The target was a thioredoxin family protein from an unclassified Algoriphagus, possibly one domain of it.

Target sequence: MSTLPKTKVKILHSSCCSIFPPIREQVERVAAGKNIQVEVEELSEMKDTMLYGALRFPSLVIHGKVYSYDEYAEDEKLVALLK

Starting nanobody, numbered sequentially along the chain: QVQLQESGGGLVQAGGSLRLSCAASGNISSIKASGWYRQAPGKERELVAGITSNGYTGYADSVKGRFTISRDNAKNTVYLQMNSLKPEDTAVYYCAVGLRYELDIGDPGLYWGQGTQVTVSS

Predicted starting complex, target first:
């Protein structure tokens, strides 16, 4: 039985700060609006975030590429990364 | 350069309410996040609530359901409505704004208000 592929999303926060902004909730909402399946992981420890080479926070890892949340914070821009 | 003016603190009985205001002026078009930290005596400053320029809100677990952050874009003012106040909410409350979507206390780029005392008596 095949299932629809899930888009894996990692949300990278600076080490203090996972309560804000609520990027997981935004990702899940915009994905659902386009019937996109997502699997979301949030990372804030330096050992984890350094693995992806992120220089700015918050950042997103989607399809193996790192994006600054600053550039993609609007819903339409964010959902375009998930497709 | 962003200037912040806070208001709305004071003394209130447990169970009461207060509304804090933080008016921003100056180069405000670059602000990505606004919010409130608080610091009780002997404690570290903690993020209480934040709102992004695109309208997403987040809250510390200790205040969820009791505090509401909102923004009036016409006045460039952020509000913290604090309901069902407890003595544990007693602290100096600081407005913070940032040019990034996080309000990281370690970010030297944050702008801070002067702080306003909230005292909740039992």

All structures and outcomes described here are predictions from a structural model, and none was measured.

The first trial, G50E+D104E, likely gave a far worse interface than its parent, the starting nanobody. G50 in CDR2 had grazed target F20, and D104 in CDR3 had hydrogen bonded to target S14. The variant could not be placed reliably on the target. A charged side chain beside a phenyl ring was a plausible cause, but the two substitutions could not be separated.

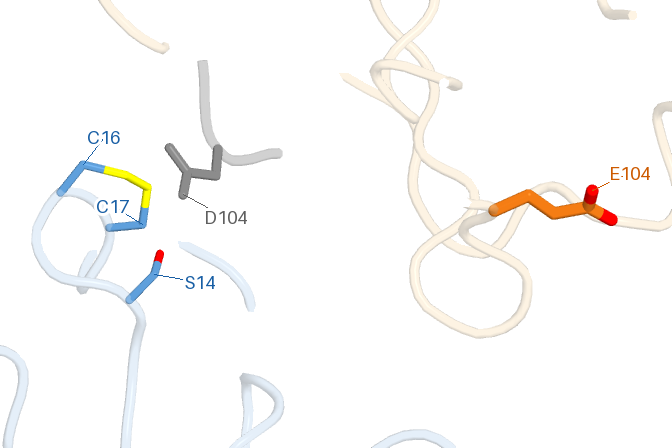
D104E near target S14, C16 and C17, laid onto the parent's pose, with the old side chain gray, the new one orange and target residues blue. Only one of the repeated predictions is pictured each time, with dashes for its possible hydrogen bonds; some don't hold up in repeat predictions, and the text doesn't count them.

The S34N+E102S variant was set against the parent, and its predicted binding was superior. Position 34 in CDR1 made no lasting target contact as either residue. E102 in CDR3 had hydrogen bonded to target S14 and rested against F57 and P58, whereas the serine held no consistent contact. Losing contacts did not explain the gain, and both substitutions were carried forward.

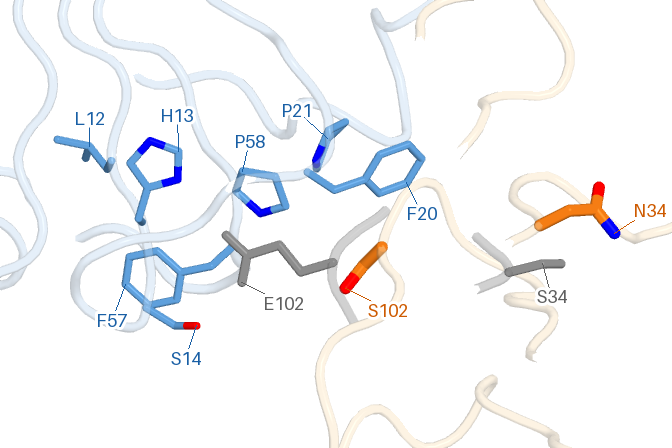
S34N+E102S, with target S14, F57 and P58 among the residues drawn.

With D104E alone, the nanobody was predicted to bind about as strongly as the parent. In this parent, D104 only brushed target S14 and F20. The longer glutamate reached S14 and formed a hydrogen bond, but brought no clear benefit and was not kept.

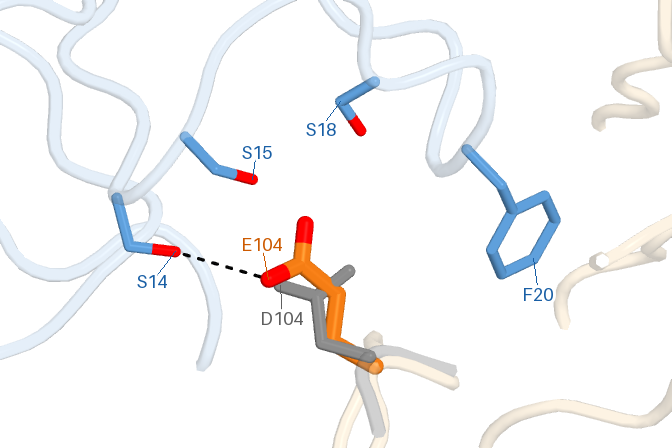
D104E beside target S14, S15, S18 and F20.

The interface of Y56F+L103F was likely far worse than the parent's. Y56 in CDR2 had lain against target P22, Q26, R29 and D75, hydrogen bonding to D75, while L103 in CDR3 had leaned on target F20. No dependable binding mode emerged. Phenylalanine lacks the hydroxyl of tyrosine and is bulkier than leucine, so either a lost bond or crowding could have been responsible.

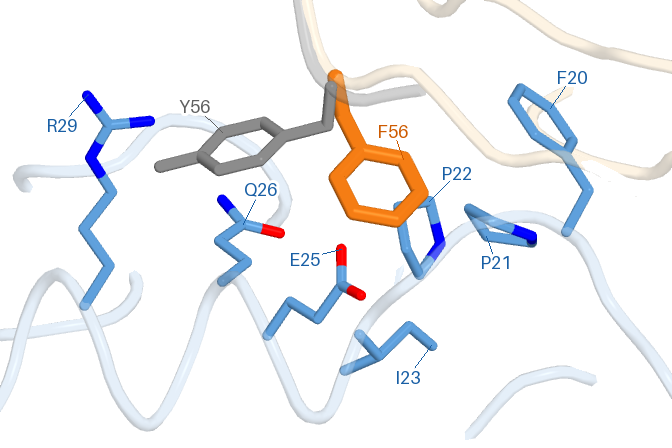
Y56F laid onto the parent's pose, near target P22, Q26 and R29.

Compared with the parent, Y59W+Y101D showed far inferior predicted binding. Y59 in CDR2 had only skimmed target I19. Y101 in CDR3 had packed against target Y69, D70 and A73, with a backbone hydrogen bond to D70. The variant's position on the target was uncertain. Replacing a broad ring with a negative charge beside D70 seemed the likelier problem, although the tryptophan may have contributed.

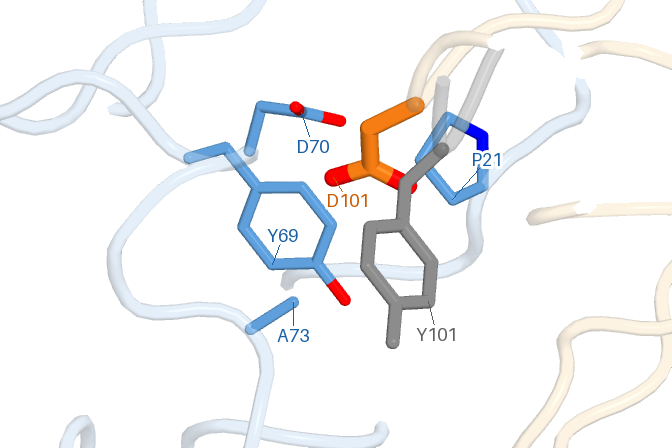
Y101D laid onto the parent's pose, near target Y69, D70 and A73.

The A33S+L103H variant was expected to bind far less strongly than the parent. A33 in CDR1 and L103 had both pressed against target F20, and the model found no convincing complex after their replacement. Both substitutions put polar groups against a hydrophobic ring, which probably made it a less comfortable fit.

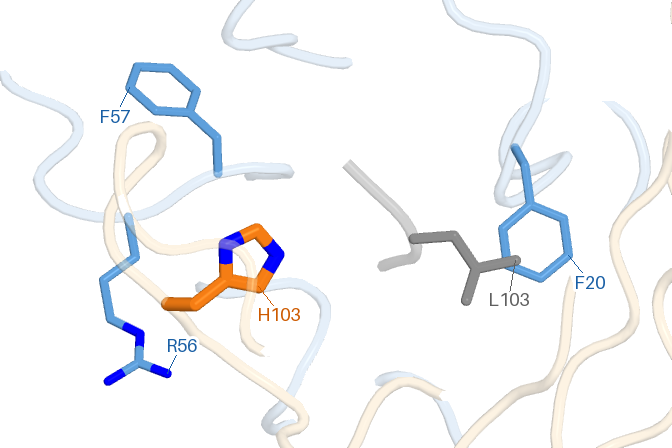
L103H laid onto the parent's pose, near target F20, R56 and F57.

T52L+Y56N likely made a far poorer interface than the parent did. Leucine at CDR2 position 52 still packed against target F20, as threonine had. The short N56, however, only grazed target F20 and R29, giving up the tyrosine's broad contact and its bond to D75. That loss offered the clearest explanation, though a cost from the leucine could not be excluded.

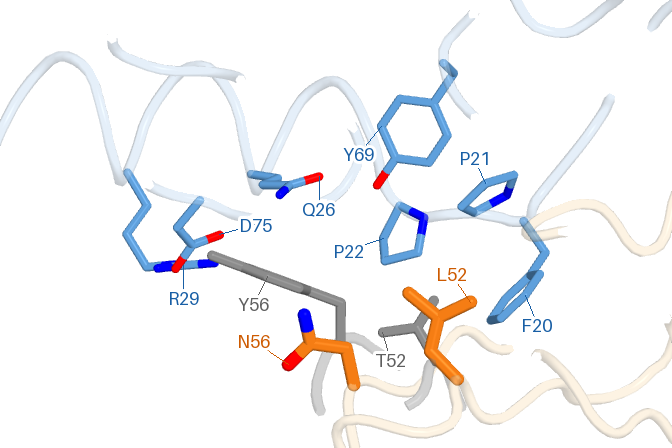
T52L+Y56N, with target F20, P22, Q26, R29 and D75.

When G50Y+Y101F was set against the parent, its computed binding was far inferior. The variant had no reliable placement. Y101F kept the ring that had met target Y69, D70 and A73 and removed only a hydroxyl. G50Y added a whole ring where glycine had already reached target F20, making crowding the more natural suspect.

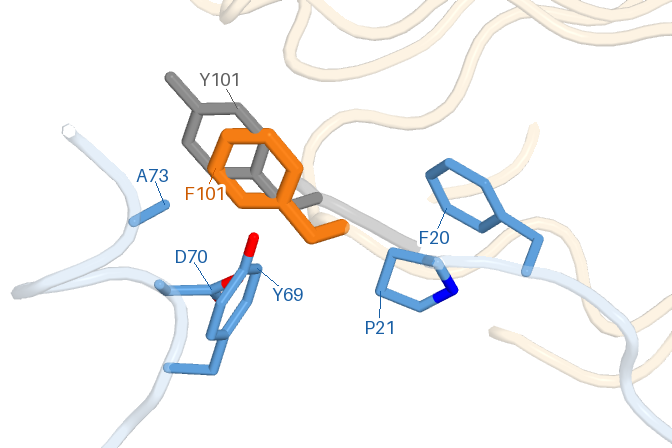
Y101F near target F20, Y69, D70 and A73.

The T52G variant was predicted to bind more strongly than the parent. Removing the threonine side chain reduced its packing against target F20 to a light touch, and framework residue L47 also lost its packing with that ring. In exchange, binder N54 gained a hydrogen bond to target Y69, and binder D104 gained one to target S14. The extra room may have let the nanobody settle into a better position. T52G joined the parent.

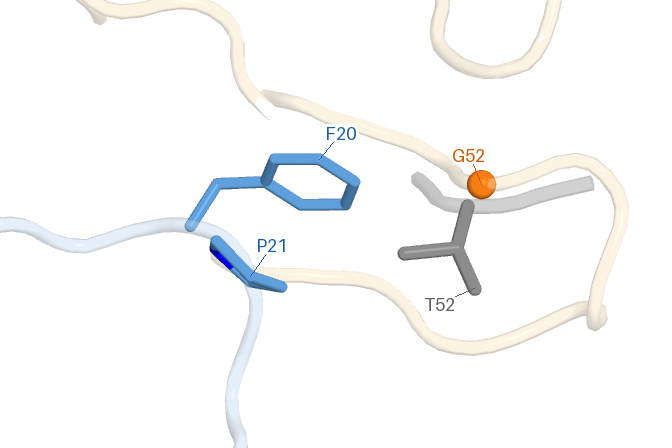
T52G beside target F20 and P21.

The G50I interface was likely far worse than the parent's. The glycine's slight contact with target F20 gave way to a complex that could not be modelled with confidence. Because this substitution stood alone, it showed that even a hydrophobic side chain could be poorly tolerated here, probably for lack of space.

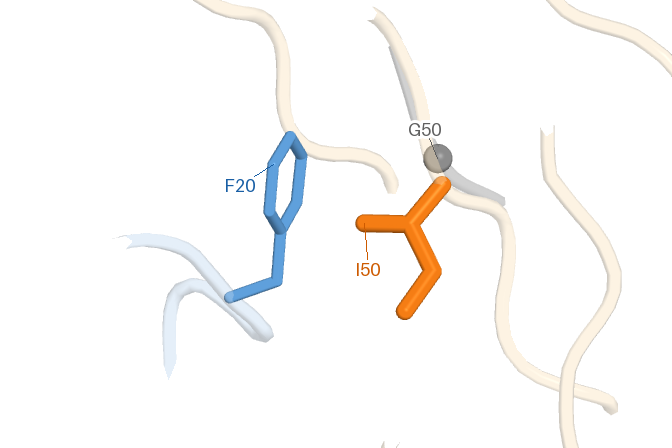
G50I beside target F20.

Against the parent, G50V+T57M had far inferior predicted binding. G50 had brushed target F20, and T57, also in CDR2, had brushed target P22. Again no trustworthy arrangement was found. The result fitted the idea that position 50 had no room even for valine, although methionine's share was unknown.

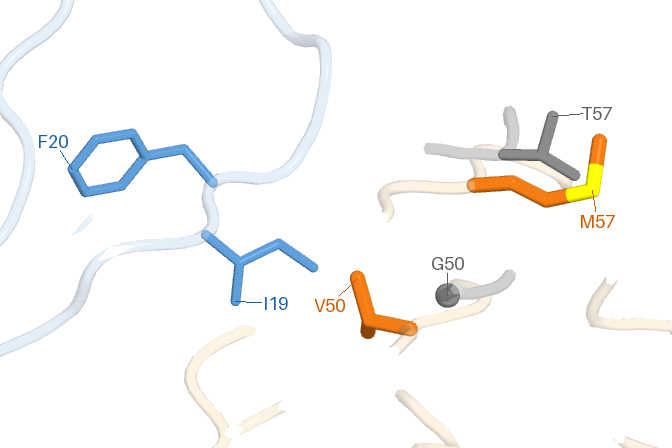
G50V+T57M, with target I19 and F20.

Y56E was expected to weaken binding greatly relative to the parent. The tyrosine had covered target P22, Q26, R29 and D75, and the glutamate variant had no well-defined binding mode. Glutamate might in principle have paired with R29, but it offered no ring for packing and placed a negative charge near D75, which had been a hydrogen bond partner.

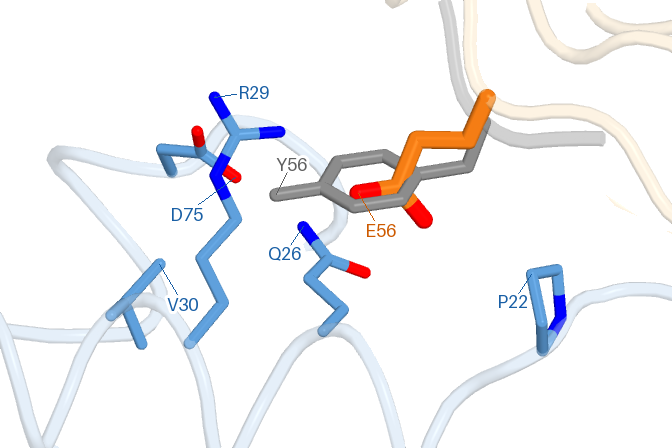
Y56E laid onto the parent's pose, near target P22, Q26, R29 and D75.

The interface of Y56E+R100V was likely far poorer than the parent's. R100 in CDR3 had hydrogen bonded to the backbone of target F57 and packed against D70, while sitting close to the like-charged target R56. Valine removed that positive charge, yet the variant could not be positioned reliably. Since Y56E alone had done the same, this trial said little about position 100.

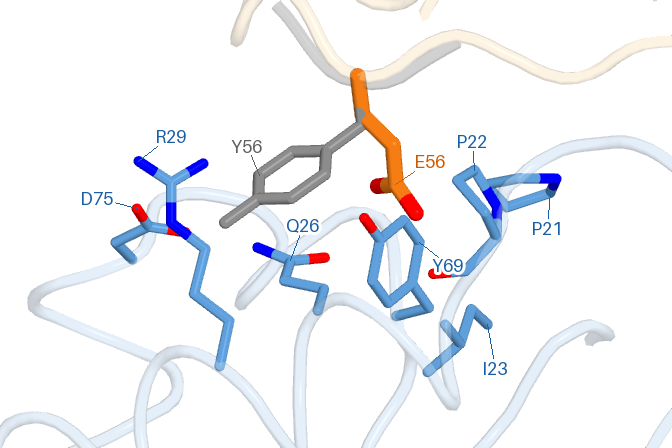
Y56E laid onto the parent's pose, near target P22, Q26, R29, Y69 and D75.

The D104E+G109D variant was compared with the parent, and its predicted binding was superior. Where D104 had hydrogen bonded to target S14, E104 bonded to S15 and S18 in the same loop. G109 in CDR3 had made no lasting contact, but D109 formed a salt bridge with target R56, perhaps also offsetting the nearby positive charge of binder R100. D104E alone had been neutral, which pointed toward G109D, but that was in an earlier parent and the two may have worked together. Both were kept.

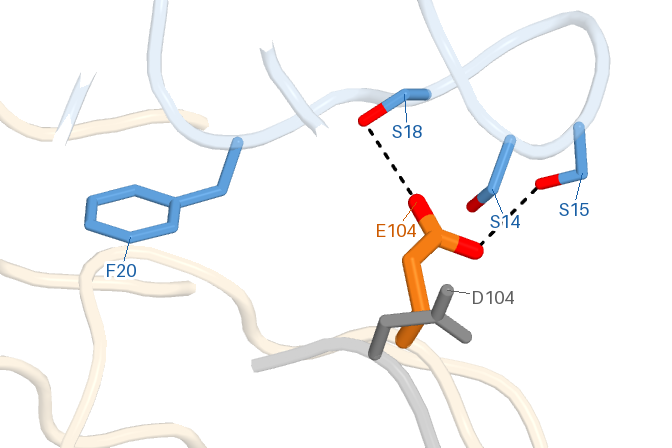
D104E beside target S14, S15, S18 and F20.

With Y56E+D109M, the nanobody was predicted to bind far less strongly than the parent. The substitutions removed both the tyrosine that met target P22, Q26 and D75 and the charge that paired with target R56. No credible complex resulted. Y56E had already been damaging alone, so the value of the salt bridge could not be judged.

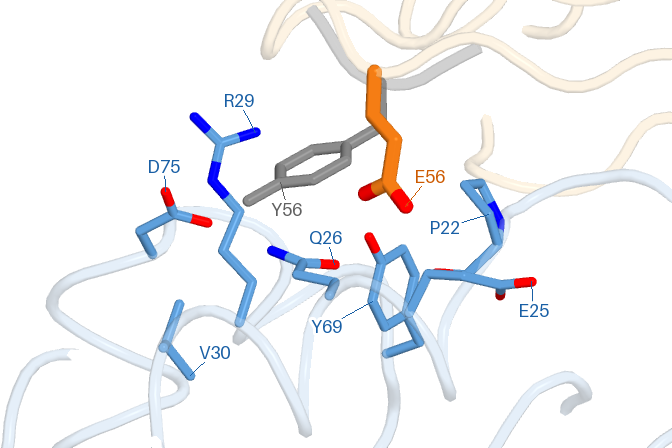
Y56E laid onto the parent's pose, near target P22, Q26, R29 and D75.

I51D+Y56Q likely produced a far worse interface than the parent's. Q56 packed against target P22 and Q26 and hydrogen bonded to R29 and the P22 backbone, but lost the bond to D75. Binder N54 gained packing against target A73, and position 51 in CDR2 only grazed target F20 before and after. The new bonds may not have made up for the ring and its link to D75. Alternatively, because this isoleucine usually points into a nanobody's core, the aspartate may have disturbed the loop's support.

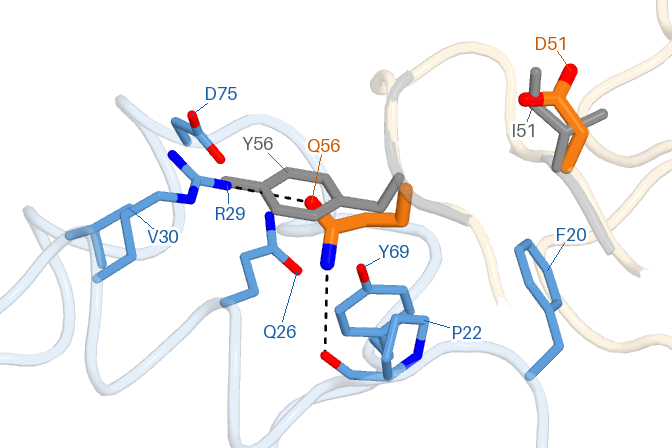
I51D+Y56Q, with target F20, P22, Q26, R29 and D75.

Set against the parent, G52T+G106N showed far inferior computed binding. The restored threonine packed against target F20 again, and binder Y56 regained contact with target R29. However, binder N54 lost its hydrogen bond to target Y69, and E104 lost its bonds to target S15 and S18. Position 106 in CDR3 made no consistent contact as either residue. The pattern roughly mirrored T52G, suggesting that bulk at position 52 displaced bonds elsewhere, though G106N could also have altered the loop.

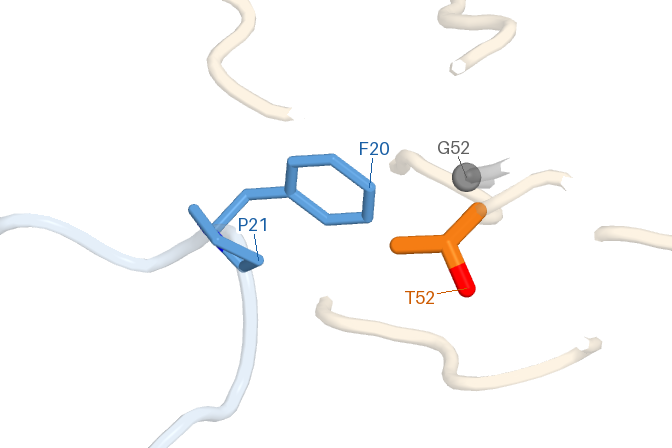
G52T beside target F20 and P21.

The best design overall carried S34N+T52G+E102S+D104E+G109D. It was predicted to bind far better than the starting nanobody, with a confidently modelled interface.

Final sequence: QVQLQESGGGLVQAGGSLRLSCAASGNISSIKANGWYRQAPGKERELVAGIGSNGYTGYADSVKGRFTISRDNAKNTVYLQMNSLKPEDTAVYYCAVGLRYSLEIGDPDLYWGQGTQVTVSS

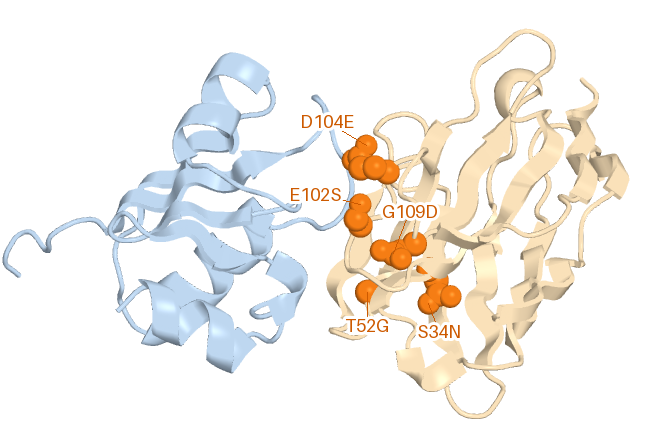
The final complex, with the target pale blue, the binder pale orange and side chains that differ from the start shown as orange spheres.

Taken together, the predictions favored a snug, nonpolar pocket for target F20. Binder A33 and L103 packed against the ring, L47 met the neighboring I19, and glycines at 50 and 52 apparently left it room. Two binder tyrosines supplied broad contacts: Y56 lay across target P22, Q26 and D75 and hydrogen bonded to D75, while Y101 rested on Y69 and A73. The evidence was firmest for positions 50, 52 and 56, each of which was changed alone.

Around this center, the favored design used polar side chains matched to nearby target groups. N54 bonded to target Y69 and the A73 backbone, and E104 reached target S15 and S18. R100 paired with target D70 and bonded to the F57 backbone, while D109 paired with target R56. N34 and S102 were favored as a pair, for reasons the contacts did not reveal.

The predictions argued against any of the side chains tried at position 50 and against replacing Y56, especially with an acid. More tentatively, they disfavored bulk at 52, polar residues at 33 and 103, and a negative charge at 101.